Student: The target is a eukaryotic coatomer WD associated region domain-containing protein.

Target sequence: MFTKFETKSNRVKGLTFHPKRPWILASLHSGVIQLWDYRMGTLIDRFDEHEGPVRGVHFHNSQPLFVSGVVDIPPFIGRSQLKSDLMLCDDYKIKVWNHKTHRCLFTLLGHLDYIRTVQFHHENPWIVSASDDQTIRIWNWQSRTCISVNPAIDFYFRESLRLLLYHQYSLYH

Starting minibinder: GPSSEELIEMAQEMAEAAENMEEVQEANQLFLELSDDDDDDDEEWYIVVVVSPNGMAVALPLPASQ

Tutor: Every structure and binding outcome here comes from computation rather than experiment.

Student: The first mutant has L30→K, D39→S and I47→A. Binder L30, in helix 2, has no steady contact, loop residue D39 grazes target R11, and I47, in strand 1, rests against target V12 and L15. How would you describe the impact on binding?

Tutor: Negative, the prediction says. No reliable bound arrangement emerges. Alanine may leave a gap in a hydrophobic contact, though the three mutations can't be judged separately.

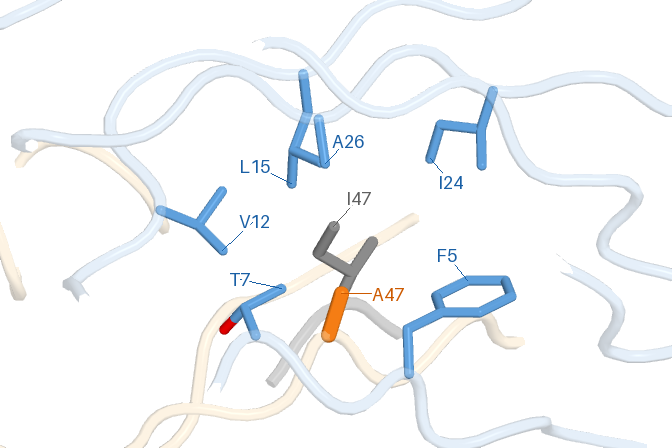
Binder I47→A near target V12 and L15, with the old side chain gray, the new one orange and target residues blue. Dashes in these pictures mark polar contacts in a single prediction; some don't hold up in repeat predictions, and the text doesn't count them.

Student: Binder A57, in strand 2, lies against target F17. What's A57→F likely to do to binding?

Tutor: It is predicted to diminish it, and the binder's placement becomes uncertain. Perhaps a spot that suits a methyl group has too little room for a ring.

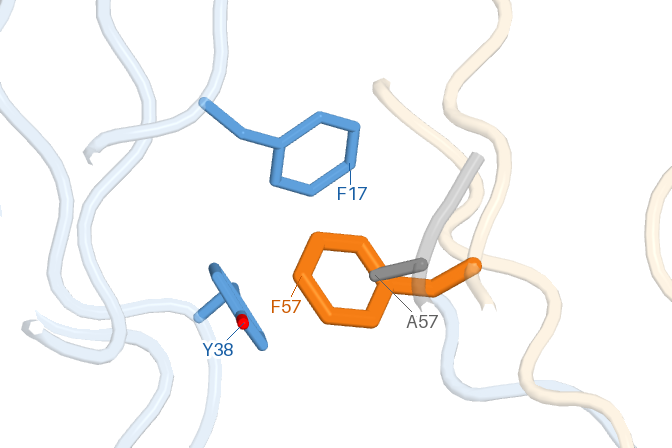
Binder A57→F beside target F17 and Y38.

Student: Binder E26, in helix 2, brushes target F157 and L161, loop residue D36 forms salt bridges with target R11 and K13, and I47 meets target V12 and L15. Should E26→R with D36→L and I47→E be avoided?

Tutor: Yes, predicted binding drops sharply, with no dependable complex. Leucine can't form salt bridges, and glutamate brings a charge to a greasy patch. Either could contribute.

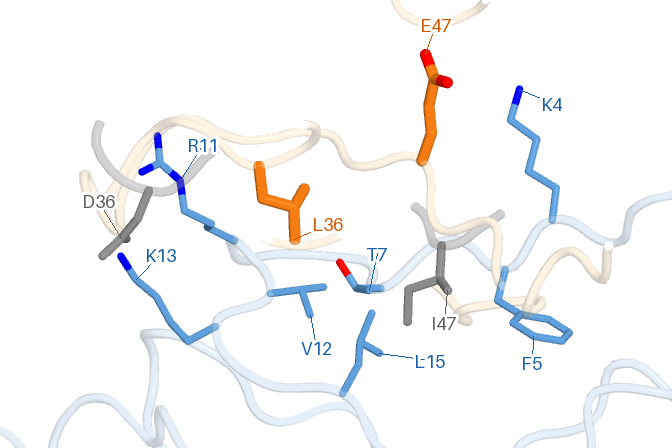
Binder I47→E and D36→L, overlaid on the earlier pose, near target R11, V12, K13 and L15.

Student: Binder W45, in strand 1, leans on target N10 and R11. Is W45→Q a help, a hindrance, or neither?

Tutor: A predicted help, making this the best design so far. Q45 still touches target R11, pairs backbones with target S9 and hydrogen-bonds to the backbone of target V12, although binder P61 loses target L15. A slim polar side chain probably suits this loop's available backbone groups better than a bulky ring.

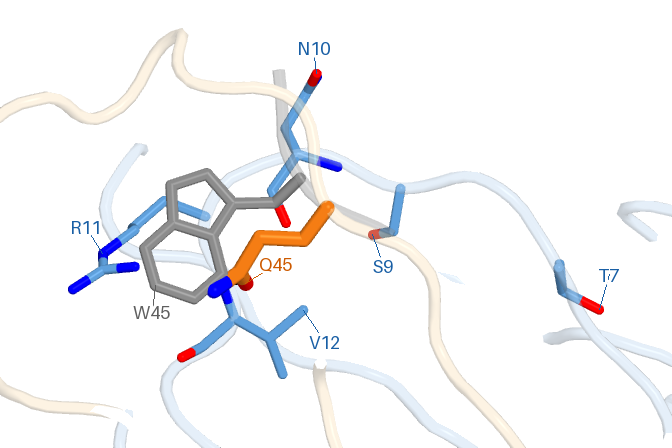
Binder W45→Q among target S9, N10, R11 and V12.

Student: With Q45 kept, take D38→Q and V50→N. Binder loop residue D38 skims target R11 and K13, while V50, in strand 1, sits against target F2. Is this mutant worse at binding than the best design so far?

Tutor: Yes, it is predicted to be far worse, and it has no trustworthy placement. Asparagine is more polar than valine and less suited to strands, which could explain it, but D38→Q may matter too.

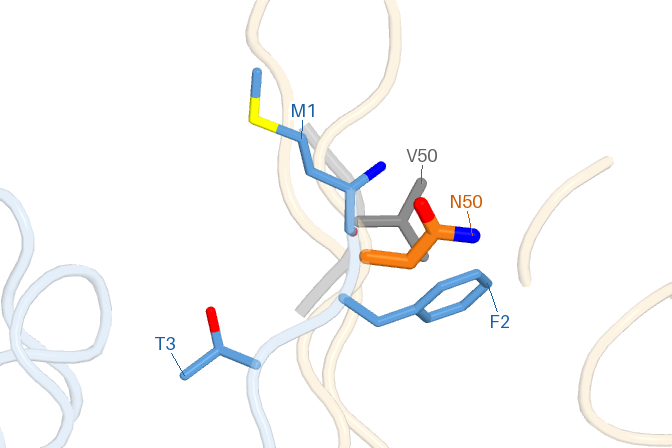
Binder V50→N near target M1, F2 and T3.

Student: Binder Q12, in helix 1, also touches target F2. If the Q12→E mutant were made, would it lose grip?

Tutor: No, its modelled grip tightens, so E12 is carried forward. It touches target F2 just as glutamine does, so the contacts don't explain the gain.

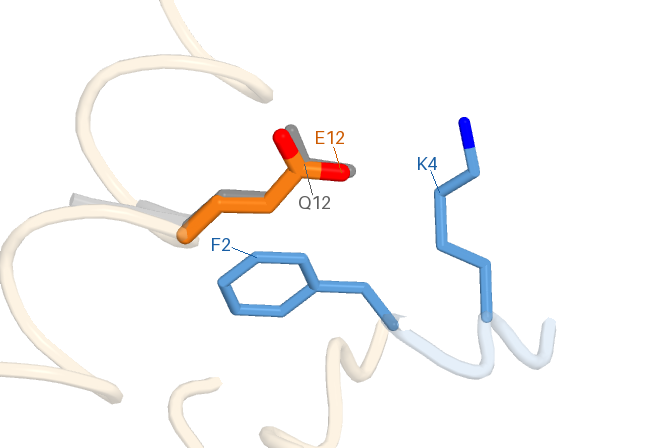
Binder Q12→E near target F2 and K4.

Student: On this background, binder A57 still meets target F17. How would you describe the impact of A57→F now?

Tutor: Strongly negative, as computed. No convincing complex appears, and crowding remains a plausible cause.

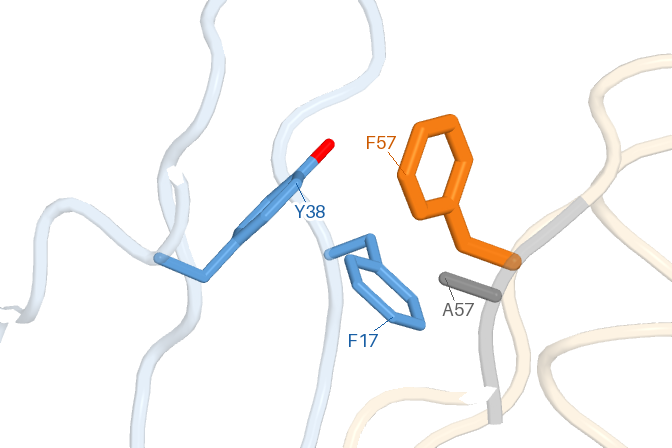
Binder A57→F with target F17 and Y38.

Student: Binder Y46, in strand 1, lies along target K8. What's Y46→E likely to do?

Tutor: The expectation is weaker binding. E46 lands near target E6, and three other contacts go: binder E44's salt bridge to target K8, binder I47 with target S9, and binder V51 with target F5. Repulsion between the glutamates, or loss of the ring, may unsettle the strand in this setting.

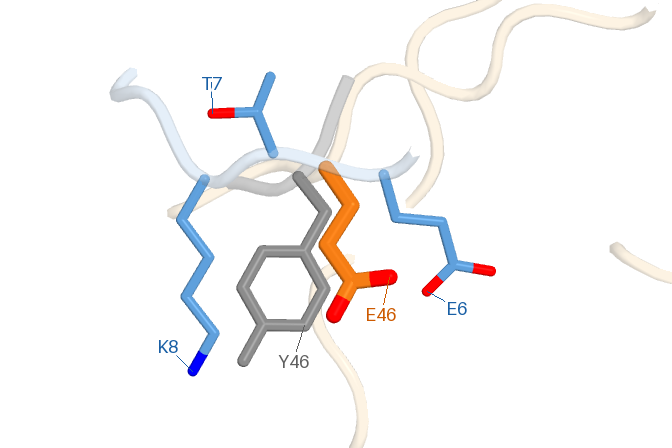
Binder Y46→E near target E6, T7 and K8.

Student: Suppose Y46→E comes with E26→L and E33→D. Binder Y46 touches target K8, while E26 and E33, in helix 2, have no steady partners at this stage. Should that combination be avoided?

Tutor: No, it boosts predicted binding, and all three are kept. L26 lightly touches target L164 and L165, and D33 makes no lasting contact. E46 presses against target E6 despite their like charges, and binder E44 again loses its salt bridge to target K8. Since Y46→E alone hurts, the gain presumably comes from the helix mutations or the combination, perhaps through leucine meeting a hydrophobic surface.

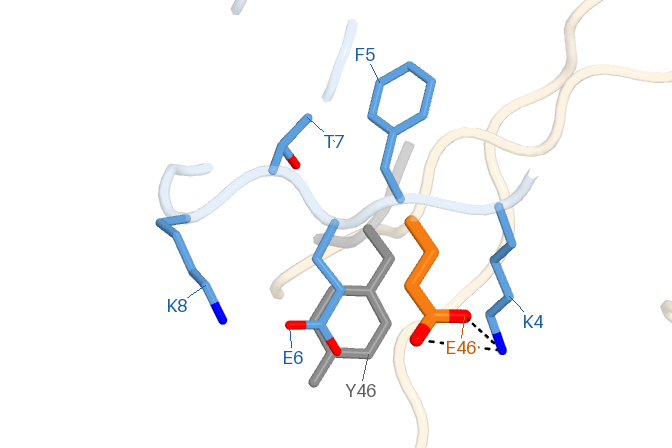
Binder Y46→E alongside target K4, E6 and K8.

Student: With those in place, what's your verdict on A57→F, at the binder's contact with target F17: help, hindrance, or neither?

Tutor: A large hindrance in the prediction. F57 reaches both F17 and Y38 on the target, and binder P61 gains target V12. Those added contacts don't account for the loss, though fitting the ring may strain its surroundings.

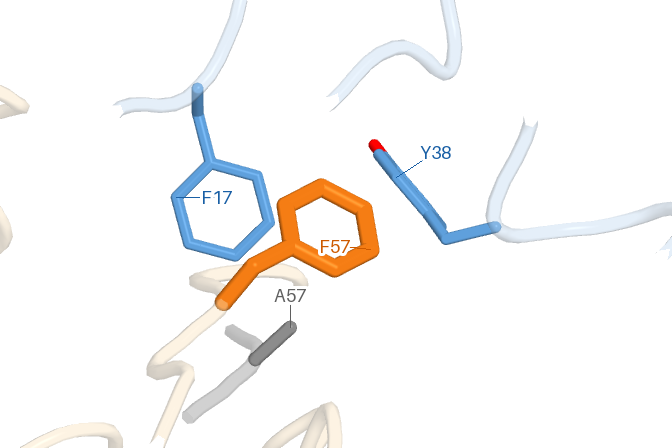
Binder A57→F next to target F17 and Y38.

Student: Consider L26→I, L34→Y and E46→L. Binder L26 grazes target L164 and L165, L34 in helix 2 has no steady contact, and E46 adjoins target E6. Is this mutant worse than the best design so far?

Tutor: Yes, its computed binding is much worse. I26 settles against target L163, Y34 finds no partner, L46 touches target K8, and binder E22 gains target H167. The contacts offer no clear cause, but removing a like-charge pair evidently doesn't guarantee a gain.

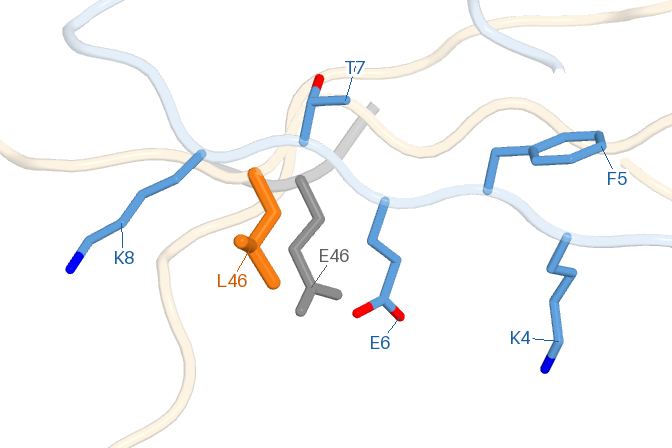
Binder E46→L near target K4, E6 and K8.

Student: What about reverting with L26→E, Q45→W and E46→Y? Binder L26 skims target L164 and L165, Q45 engages target R11 and V12, and E46 abuts target E6. Would that mutant lose grip?

Tutor: Yes, its predicted grip loosens greatly. E26 only brushes target R162, and Y46 returns to target K8. W45 contacts target S9, N10 and R11 but lacks the hydrogen bond to V12. Binder P61 gains target V12 and L15, while binder Q25 and I47 both lose target L15. The missing hydrogen bonds from Q45 and Q25 may matter, though no single reversion can be blamed.

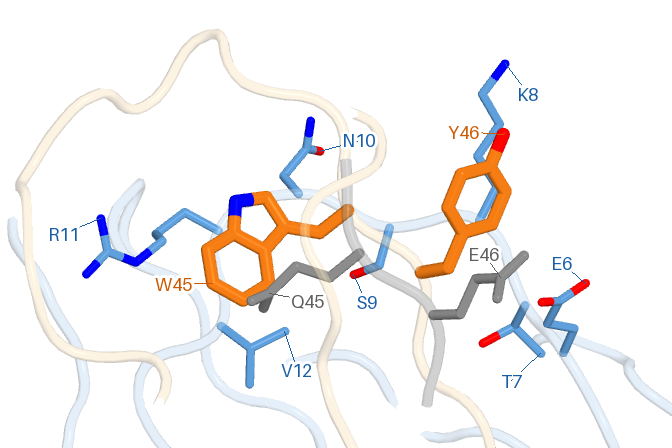
Binder Q45→W and E46→Y along target E6 through V12.

Student: Binder V51, in strand 1, has only glancing contact with target M1 and Y38. How would you describe the impact of V51→K?

Tutor: Negligible, by the prediction, so V51 stays. K51 just grazes target M1, suggesting that this side chain contributes little.

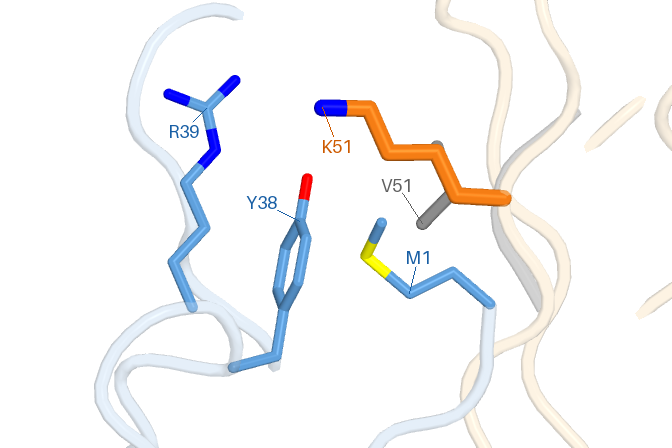
Binder V51→K near target M1, Y38 and R39.

Student: Binder I47 now nestles among target T7, V12 and L15. What's I47→Y likely to do to binding?

Tutor: It is expected to diminish it severely, and no reliable arrangement emerges. Tyrosine's long, polar-tipped ring probably fits poorly where compact isoleucine sits.

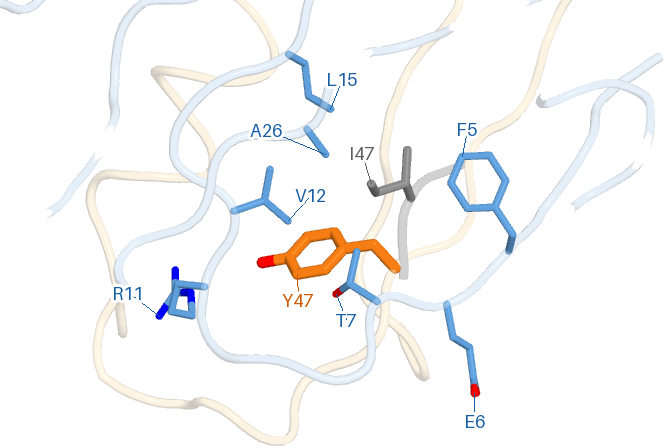
Binder I47→Y, overlaid on the earlier pose, among target F5, T7, V12 and L15.

Student: Binder S35, in helix 2, makes a backbone hydrogen bond with target R11, and I47 has those same neighbors. Should S35→W with I47→A be avoided?

Tutor: Yes, modelled binding falls steeply, and the complex is uncertain. Tryptophan may interfere, but every mutant replacing I47 fares worse, suggesting that both its size and its hydrophobicity matter.

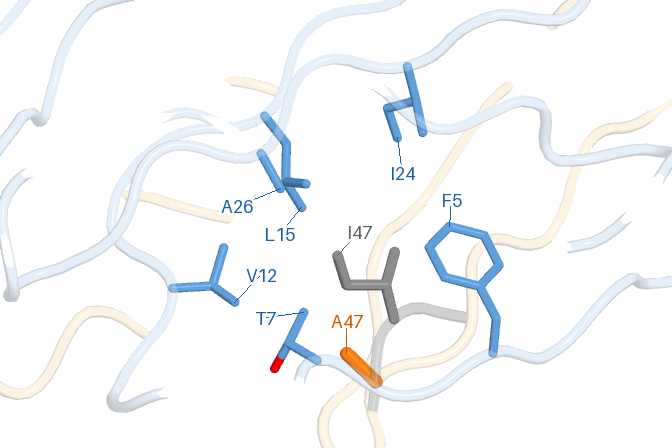
Binder I47→A, overlaid on the earlier pose, near target T7, V12 and L15.

Student: Binder P2, in a loop, has no steady contact, and N28, in helix 2, touches target F17. Are P2→R and N28→I together a help, a hindrance, or neither?

Tutor: A help to predicted binding, and both are kept. R2 has no lasting partner, while I28 spans target L15 and F17. Binder E43 gains target R11, and binder V48 gains target F2 and K4. Isoleucine's match to the hydrophobic patch is the likelier reason, though it isn't tested alone.

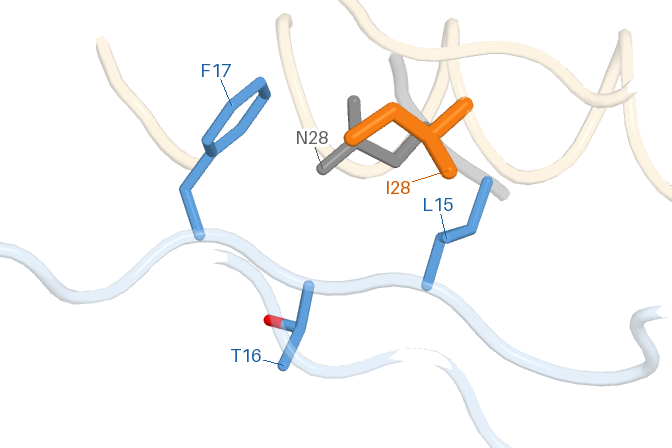
Binder N28→I beside target L15, T16 and F17.

Student: Now add N20→S, A57→F and A64→V. Binder N20 and A64 are in loops without steady contacts, and A57 rests on target F17. Is this worse than the best design so far?

Tutor: Yes, it is predicted to be worse, so none is kept. S20 and V64 find no partners, and F57 touches target F17 and Y38. Binder D41 gains a backbone hydrogen bond with target R11, but binder V24 loses target F17 and binder L32 loses target K13. The ring may be nudging helix 2 aside.

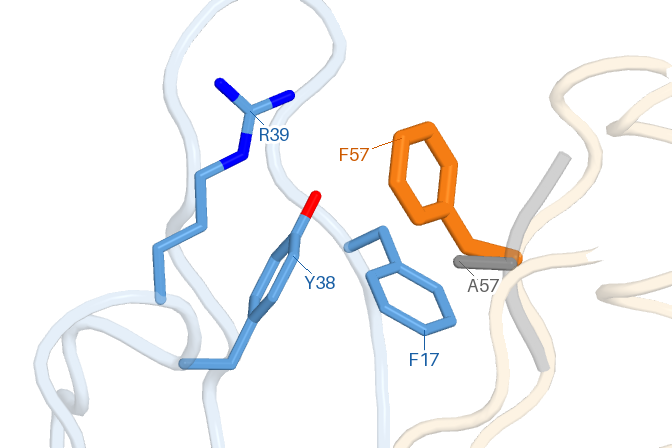
Binder A57→F near target F17, Y38 and R39.

Student: Which design is best overall?

Tutor: The one carrying P2→R, Q12→E, E26→L, N28→I, E33→D, W45→Q and Y46→E. Its predicted binding is far better than the starting design's, and its interface is modelled with confidence.

Its sequence: GRSSEELIEMAEEMAEAAENMEEVQLAIQLFLDLSDDDDDDDEEQEIVVVVSPNGMAVALPLPASQ

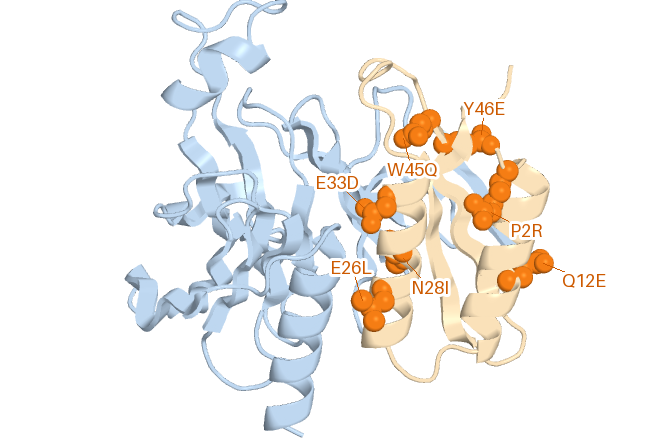
The whole final complex, with the target pale blue, the binder pale orange and side chains that differ from the start as orange spheres.

Student: What does this target want from a binder?

Tutor: The predictions favor a strand that pairs with the target's N-terminal backbone, with binder Q45, I47, V49 and V51 bonding to target T7, F5, T3 and M1. Along it, they prefer glutamine to tryptophan at 45, isoleucine at 47, and probably valine at 50, against target F2.

They also favor hydrophobic cover for target F17, from binder M21, V24, I28, V49, A57 and A59, and for target L15, from binder I28, L32 and I47. An acidic binder loop complements the nearby positive charges, with D36 and D41 pairing with target K13, and E43 with target R11. Glutamate is preferred at binder position 12, for unclear reasons.

On the binder, they argue against phenylalanine at 57, against tyrosine at 47, and probably against alanine or glutamate there too. Position 46 depends on context: E46 ends up in a salt bridge with target K4, yet introduced alone it weakens predicted binding.